# Designing an antibody Fv against Immunity protein 51

The target is bacterial Immunity protein 51: MNNNFDEKIKPFFFVEHENTASLCLNVGEYKAEIFEEREDEGFEGSGYDWQSLALVFLDEKVPELRDVIDFDSEASMFCAYSSDIEALKKFALLFKEACEDDKLIRDLFSRAELD

Our starting Fv, numbered sequentially along each chain, is: VH: EVQLVESGGGLVQPGGSLRLSCAASGFTDDVYLINWVRQAPGKGLEWVGEIITLGKNETTHYAESVKGRFTISRDDSKNSLYLQMNSLKTEDTAVYYCARDYFMPGLLPPDQIREGPWGQGTTVTVSS VL: DIVMTQTPLSLSVTPGQPASISCKSSQSLRRKKRKNSLNWVLQKPGQSPQRLIYEASKLASGVPDRFSGSGSGTDFTLKISRVEAEDVGVYYCMQSRRYSTFGQGTKLEIK

In silico complex, binder last:
């Protein structure tokens, strides 16, 4: 769970508390160009926009996690959380992989809805 | 108990610089959001900017009126925050507050709250 | 930016009577069905601001239960069931949905 996992998911970071965990991203830099492509529709790359993208990813790529991953994003920060820490770690690795695949992530984002 | 204390205010000429400090104490976790808010004489509250800290990570955002001139930073070793103000204008004259905002990135149950105080304020006067 | 509009900007109330302050946002402040990023802040004369309400309706620690908040989306209300002398000051609504912005303030005075 420690250094190797943390390095694999950067710039996302993982925060654990007693019985829950959160996957977080400080927005505005990482993959900002993807959100700029739909700026005229109202996307600005906020944590809410990242959440909209993550919802598409959940529904289409890891639907088995949809019922265990929840979101609590802010304008400045994407936040996904769960009481199932191992499921959240799986989500973190898979979502990071998807983000690094420019064709895939743009395709998923094309179906994201404004919050 | 969480406490915030601002310092570093004073008199400065237009075009000058000043650095404000916000000393934080009583924080029991490494997850928080601190706002800088100012109040010009006889006016309402105006948001200046924020810093969000989550473990080793931090990010900052600024109001359009101060972007490019003001910078918020953190000193990990002293648990202090700074507002560096450059290219100061007379309209920057205000009492400056730091305040911990409500911030719940899914780390706490919905019925619990990590809220914090406002500081007492420090006065910045920009005048010839 | 999300614009916050308060009404009234000034309110004069007889002690013991209720008071109500309205706050309207230019965009929805909803984050979840029952979670709105709307706060109420009071600045008493000569003091620093203090938070009264967070998430539209939740009382901050130490705030008397004669204060209440309600509303969702774009329309929010702060109510004081029985105004006391210590309630004088300027009340601000503040959104935290997209960074932060404040309303103009409502000055509450005792008649």
């Amino acid at each position: 769970m420690n250094n190797n996992f943390d390095e694999k998911i950067k710039p996302f970071f993982f925060v654990e508390h007693e019985n829950t965990a959160s996957l977080c991203l400080n927005v505005g830099e990482y993959k900002a160009e993807i959100f700029e492509e739909r700026e005229d529709e109202g996307f600005e790359g906020s944590g809410y926009d990242w959440q909209s993208l993550a919802l598409v990813f959940l529904d289409e790529k890891v639907p088995e996690l949809r019922d265990v991953i929840d979101f609590d994003s802010e304008a400045s920060m994407f936040c996904a959380y769960s009481s199932d820490i191992e499921a959240l770690k799986k989500f973190a690795l898979l979502f990071k992989e998807a983000c690094e695949d420019d064709k895939l992530i743009r395709d998923l984002f094309s179906r994201a809805e404004l919050d | 108990e969480v406490q915030l204390v601002e310092s570093g205010g004073g008199l400065v000429q237009p075009g000058g610089s000043l650095r404000l400090s916000c000393a934080a104490s009583g924080f029991t976790d490494d997850v928080y959001l601190i706002n800088w808010v100012r109040q010009a004489p006889g006016k309402g509250l105006e948001w200046v900017g924020e810093i969000i800290t989550l473990g080793k990570n931090e990010t900052t955002h600024y109001a359009e009126s101060v972007k490019g001139r003001f910078t918020i930073s953190r000193d990990d070793s002293k648990n202090s925050l700074y507002l560096q103000m450059n290219s100061l204008k007379t309209e920057d004259t205000a009492v400056y507050y730091c305040a911990r905002d409500y911030f719940m990135p899914g780390l706490l149950p919905p019925d619990q709250i990590r809220e914090g105080p406002w500081g007492q304020g420090t006065t910045v006067t920009v005048s010839s | 930016d999300i614009v916050m509009t308060q009404t009234p900007l000034s309110l004069s109330v007889t002690p013991g009577q209720p008071a109500s302050i309205s706050c309207k946002s230019s965009q929805s402040l909803r984050r979840k069905k029952r979670k709105n990023s709307l706060n109420w802040v009071l600045q008493k004369p000569g003091q620093s601001p203090q938070r009264l309400i967070y998430e539209a309706s939740k009382l901050a620690s130490g705030v008397p239960d004669r204060f209440s908040g309600s509303g969702s989306g774009t329309d929010f209300t702060l109510k004081i069931s029985r105004v006391e002398a210590e309630d004088v000051g300027v009340y601000y609504c503040m959104q935290s949905r997209r960074y932060s912005t404040f309303g103009q303030g409502t000055k509450l005075e005792i008649k």

Every structure we discuss is a computer prediction, and every outcome is calculated at its interface rather than measured.

## Heavy Leu54→Val

We begin in CDR-H2, where heavy Leu54, lying against target Phe13, Cys24 and Met77, becomes valine. The modelled interface improves, and this design becomes our reference. Valine keeps target Phe13 and Met77 and trades Cys24 for Val15, so a compact side chain seems to suit this hydrophobic patch.

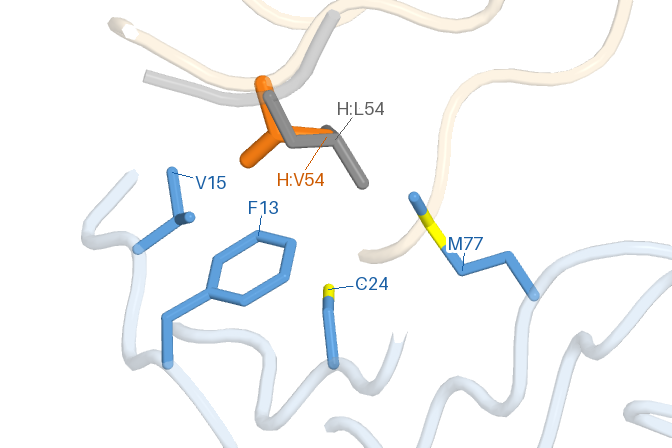
Heavy Leu54→Val, with the old side chain gray, the new one orange, and target Phe13, Val15, Cys24 and Met77 blue. Dashes in these pictures mark polar contacts in a single prediction; the text follows the consensus of the predictions, so the two can differ.

## Light Lys35→Arg and Tyr99→Leu

Light Lys35, in CDR-L1, has no regular partner, while light Tyr99, in CDR-L3, rests on target Ala75. With both substitutions, the interface deteriorates sharply, so the reference stays. The variant cannot be placed reliably on the target, leaving no contacts to tell us which change matters.

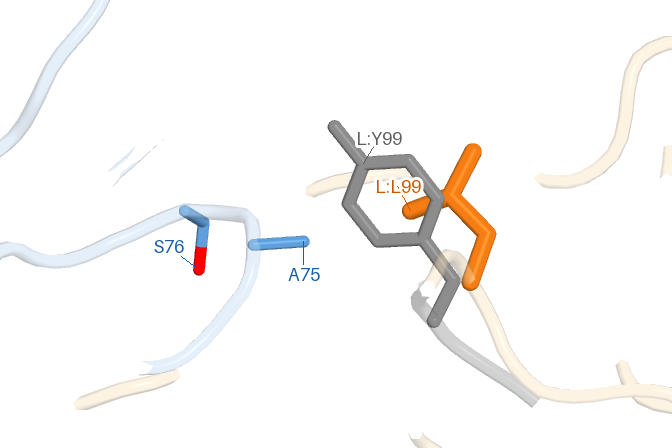
Light Tyr99→Leu, overlaid on the reference pose near target Ala75 and Ser76.

## Heavy Glu50→Arg and light Tyr99→Ser

Heavy Glu50, in CDR-H2, hydrogen-bonds to target Ser76 but sits near the like charge of target Glu74. Here it becomes arginine, while serine replaces the light-chain ring on target Ala75. The modelled interface deteriorates, and we keep neither. No dependable pose emerges; losing the hydrogen bond or the ring may outweigh any relief from repulsion.

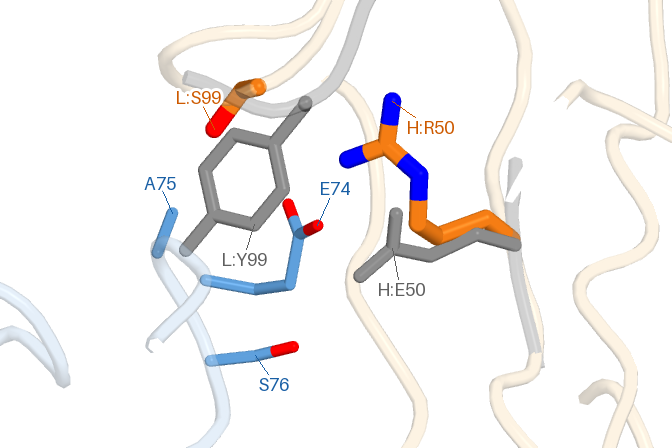
Heavy Glu50→Arg and light Tyr99→Ser with target Glu74, Ala75 and Ser76.

## Heavy Leu107→Phe and light Lys32→Arg

Heavy Leu107, in CDR-H3, touches target His17, and light Lys32, in CDR-L1, touches target Asp115. This pair improves the interface and joins the reference. Phenylalanine meets target Tyr81, while arginine forms a salt bridge with target Asp70 and leans on Phe71. Either gain could offset the backbone hydrogen bond lost between heavy Gly106 and target Ser22.

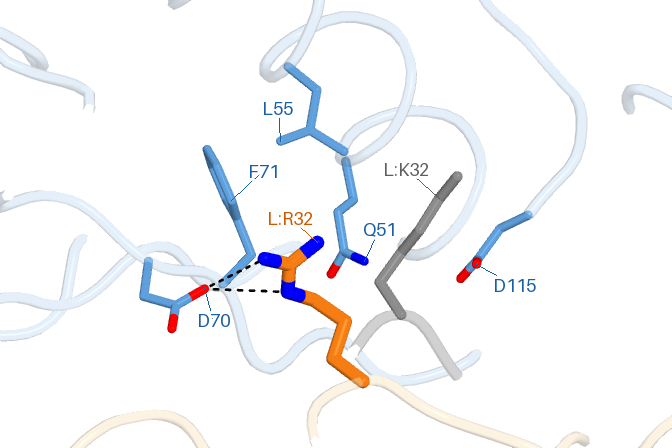
Light Lys32→Arg with target Asp70, Phe71 and Asp115.

## Heavy Gly106→Lys and light Arg31→Glu

Heavy Gly106 hydrogen-bonds through its backbone to target Asp72. Light Arg31, in CDR-L1, forms salt bridges with target Asp72 and Glu74 and bonds to the Ser73 backbone. Replacing both brings a large deterioration, and the reference stands. We have no trustworthy pose, but glutamate would probably repel those acids, and lysine may not fit where glycine does.

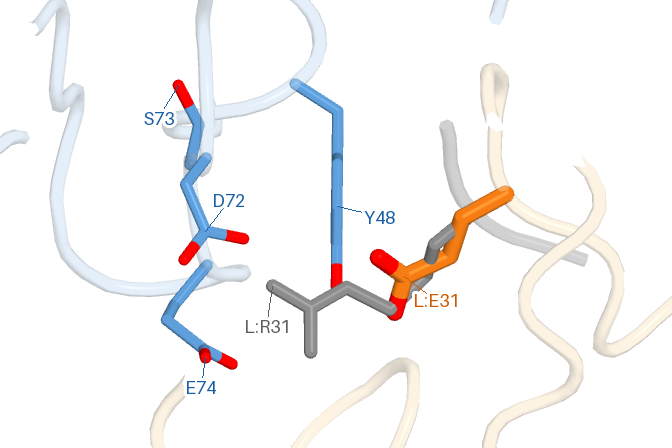
Light Arg31→Glu with target Tyr48, Asp72, Ser73 and Glu74.

## Heavy Glu58→Asp and light Tyr99→Leu

Heavy Glu58, in CDR-H2, only grazes target Asn26, and light Tyr99 still sits on target Ala75. The modelled interface deteriorates greatly, so both substitutions are dropped. Neither new residue holds a steady contact, though heavy Thr59 gains a hydrogen bond to target Asn26. Each trial removing this tyrosine has gone badly, which suggests its ring matters, although it never changes alone.

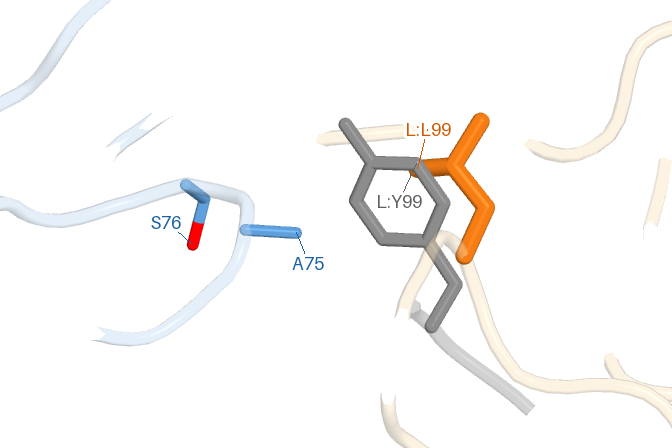
Light Tyr99→Leu beside target Ala75 and Ser76.

## Heavy Asn57→Tyr and light Arg98→Tyr

Heavy Asn57, in CDR-H2, contacts target Phe13. Light Arg98, in CDR-L3, makes a salt bridge with target Glu44 and touches Ala75. With tyrosine at both, the interface improves, giving us a new reference. Heavy Tyr57 stays on target Phe13, and light Tyr98 gives up the bridge to lie against target Tyr48 and Ala75. Heavy Glu58 gains a backbone hydrogen bond to target Asn26 as heavy Gly106 loses its own to target Asp72. Aromatic packing at either site plausibly explains the gain.

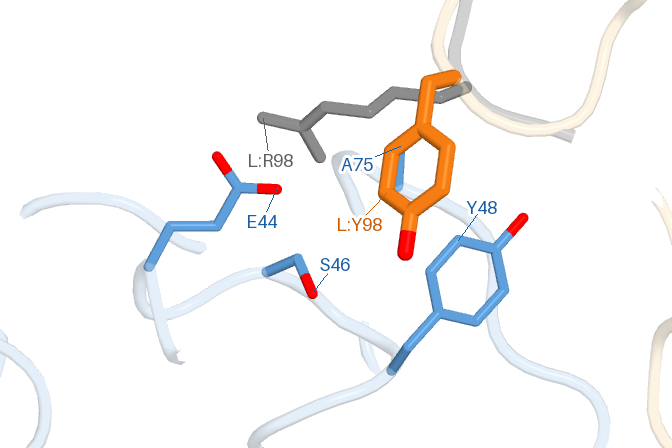
Light Arg98→Tyr with target Glu44, Tyr48 and Ala75.

## Heavy Val54→Met and Thr59→Ser

Back in CDR-H2, heavy Val54 covers target Phe13, Val15 and Met77, and heavy Thr59 rests against target Asn26. The interface deteriorates on changing them, and we retain the reference. Methionine adds target Cys24, while serine merely brushes its neighbours. Threonine's lost packing or methionine's flexibility may be the cost.

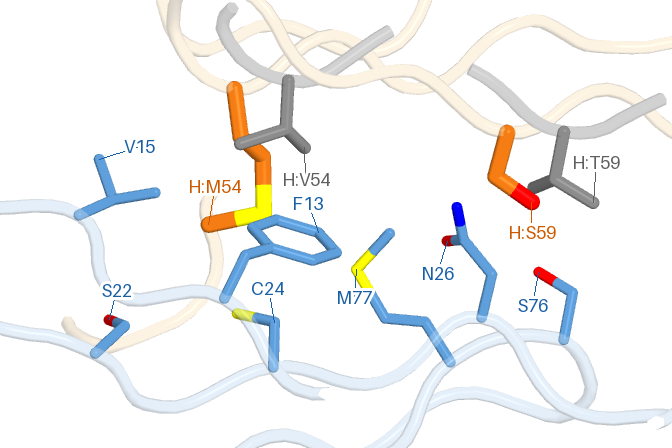
Heavy Val54→Met and Thr59→Ser with target Phe13, Val15, Cys24, Asn26 and Met77.

## Heavy Leu33→Lys and Phe103→Val

Heavy Leu33, in CDR-H1, makes no consistent contact, while heavy Phe103, in CDR-H3, lies against target Glu74. Here the modelled interface improves, and both substitutions carry forward. Lysine forms a salt bridge with that glutamate, valine has no lasting contact, and heavy Met104 settles against target Ser73 and Glu74. The acid probably prefers a positive partner to a hydrophobic ring.

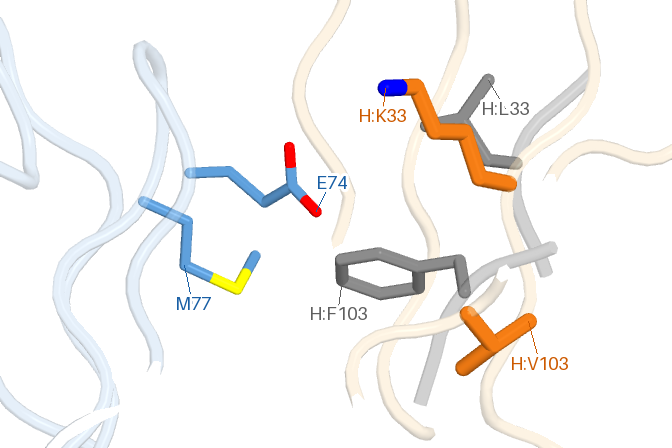
Heavy Leu33→Lys and Phe103→Val with target Glu74 and Met77.

## Heavy Tyr57→Leu and light Arg31→Leu

Now leucine replaces both heavy Tyr57, on target Phe13, and light Arg31, which engages target Asp72, Ser73 and Glu74. We see a steep deterioration and stay with the reference. Heavy Leu57 still reaches target Phe13, but light Leu31 touches only target Tyr48. The missing salt bridges and hydrogen bond are the likelier cause.

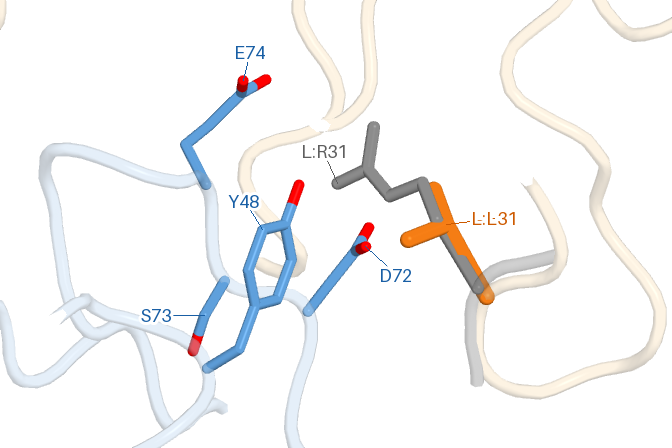
Light Arg31→Leu with target Tyr48, Asp72, Ser73 and Glu74.

## Heavy Met104→Pro and light Tyr98→Leu

Heavy Met104, in CDR-H3, spans target Asp72, Ser73, Glu74 and Met77, and light Tyr98 leans on target Tyr48. The interface comes out essentially unchanged, so the reference remains. Proline keeps only target Glu74, and leucine skims target Ala75. Other shifts may compensate, including a new hydrogen bond from light Arg31 to target Tyr48.

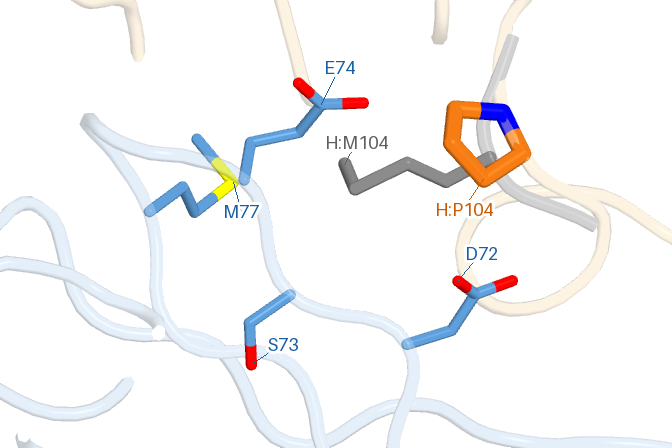
Heavy Met104→Pro with target Asp72, Ser73, Glu74 and Met77.

## Heavy Tyr102→Pro, Pro105→Arg and Gly106→Pro

Within CDR-H3, heavy Tyr102 has no stable partner, heavy Pro105 touches target Asp72, and the heavy Gly106 backbone now bonds to target Ser22. Together these substitutions improve the modelled interface and enter the reference. Arginine forms a salt bridge with target Asp72, hydrogen-bonds to Ser22 and lies along Tyr81. Heavy Pro106 meets that ring too, while heavy Pro102 stays unengaged. Heavy Asp30 and Val31 pick up target His17, though contacts with target Asn26 go. The arginine looks important, but the prolines may also help by stiffening the loop.

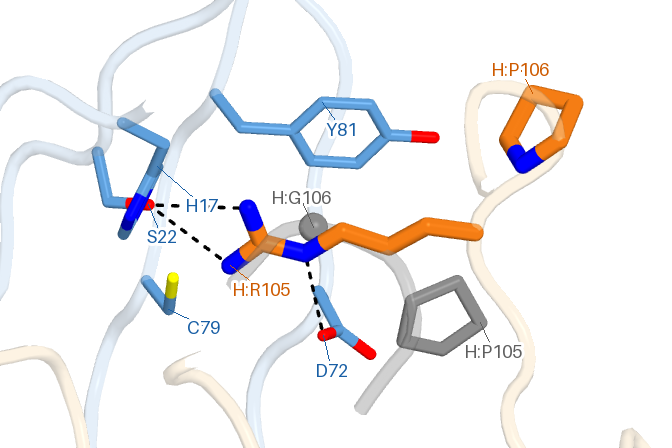
Heavy Pro105→Arg and Gly106→Pro with target Ser22, Asp72 and Tyr81.

## Heavy Asp30→Asn and Arg105→Glu

Heavy Asp30, in CDR-H1, hydrogen-bonds to target His17, and heavy Arg105 holds target Ser22, Asp72 and Tyr81. The interface deteriorates in this trial, and neither substitution is kept. Asparagine preserves its bond and adds one to the backbone of target Glu16. Glutamate makes a backbone hydrogen bond to target Asp72 but brings a like charge close, probably the larger effect.

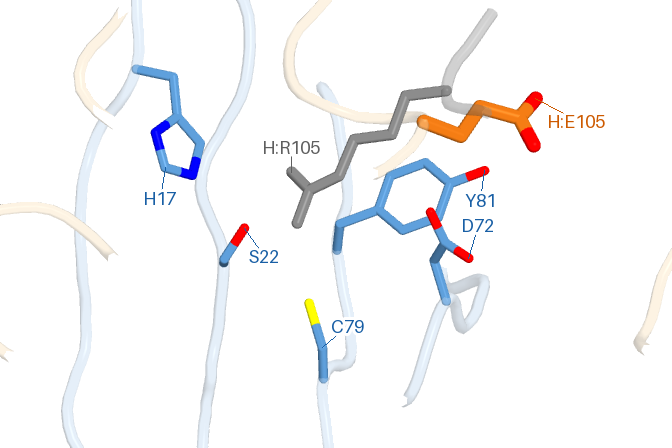
Heavy Arg105→Glu with target His17, Ser22, Asp72 and Tyr81.

## Heavy Arg105→Asp

What happens if only heavy Arg105, the partner of target Ser22, Asp72 and Tyr81, changes? The modelled interface deteriorates severely, and arginine stays. Aspartate loses those interactions and puts negative charge beside target Asp72. Light Arg31 regains salt bridges to target Asp72 and Glu74, but that is not enough. This isolates the position's importance, with repulsion and lost contacts both likely contributing.

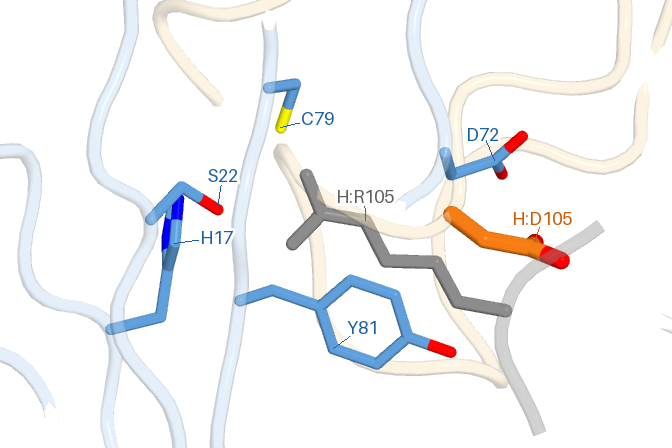
Heavy Arg105→Asp with target Ser22, Asp72 and Tyr81.

## Light Arg31→Tyr and Arg97→Trp

In the reference, light Arg31 touches target Tyr48 and bonds to the Ser73 backbone. Light Arg97, in CDR-L3, holds target Tyr48 through packing and a backbone hydrogen bond, and forms a salt bridge with Asp115. With both made aromatic, the interface deteriorates, so we keep the arginines. The contacts with target Tyr48 survive and tyrosine adds target Gln51, but the Asp115 bridge vanishes, as does that between light Arg32 and target Asp70. Losing positive charge near these acids is a plausible reason.

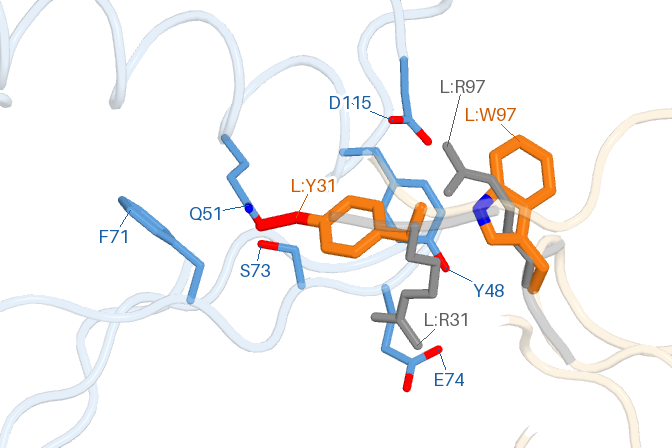
Light Arg31→Tyr and Arg97→Trp with target Tyr48, Gln51, Ser73 and Asp115.

## The substitutions taken together

The best design is the reference formed by heavy Tyr102→Pro, Pro105→Arg and Gly106→Pro. It also carries heavy Leu33→Lys, Leu54→Val, Asn57→Tyr, Phe103→Val and Leu107→Phe, plus light Lys32→Arg and Arg98→Tyr. Its interface is confidently predicted and greatly improved over the start.

Its sequence is: VH: EVQLVESGGGLVQPGGSLRLSCAASGFTDDVYKINWVRQAPGKGLEWVGEIITVGKYETTHYAESVKGRFTISRDDSKNSLYLQMNSLKTEDTAVYYCARDPVMRPFLPPDQIREGPWGQGTTVTVSS VL: DIVMTQTPLSLSVTPGQPASISCKSSQSLRRRKRKNSLNWVLQKPGQSPQRLIYEASKLASGVPDRFSGSGSGTDFTLKISRVEAEDVGVYYCMQSRYYSTFGQGTKLEIK

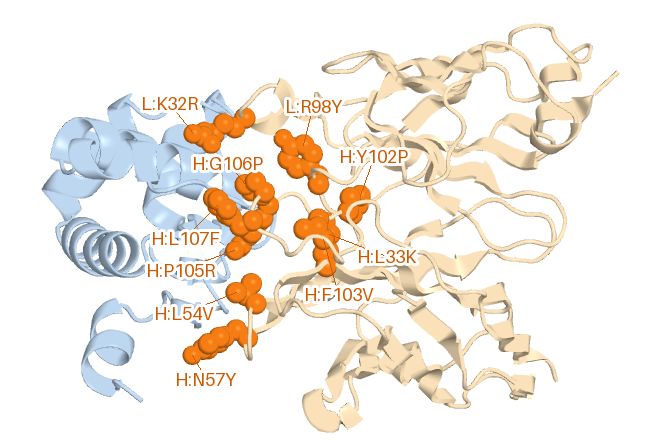
The final complex, with the target pale blue, the binder pale orange and the substituted side chains as orange spheres.

So what does this target want? The predictions favor positive side chains facing its acids. Heavy Arg105 at target Asp72 has the clearest support, joined by heavy Lys33 at target Glu74, light Arg32 and Lys33 at target Asp70, light Arg97 at target Asp115, and light Arg31 by the acidic loop around target Ser73.

They also favor compact heavy Val54 on the hydrophobic patch, and rings nearby: heavy Tyr57 on target Phe13, heavy Phe107 on target Tyr81, and light Tyr98 and Tyr99 around target Tyr48 and Ala75. Most of these are tested only in combination, and light Tyr98 appears replaceable. The predictions argue against acids near target Asp72, against stripping the charge from light Arg31, and against removing the ring of light Tyr99.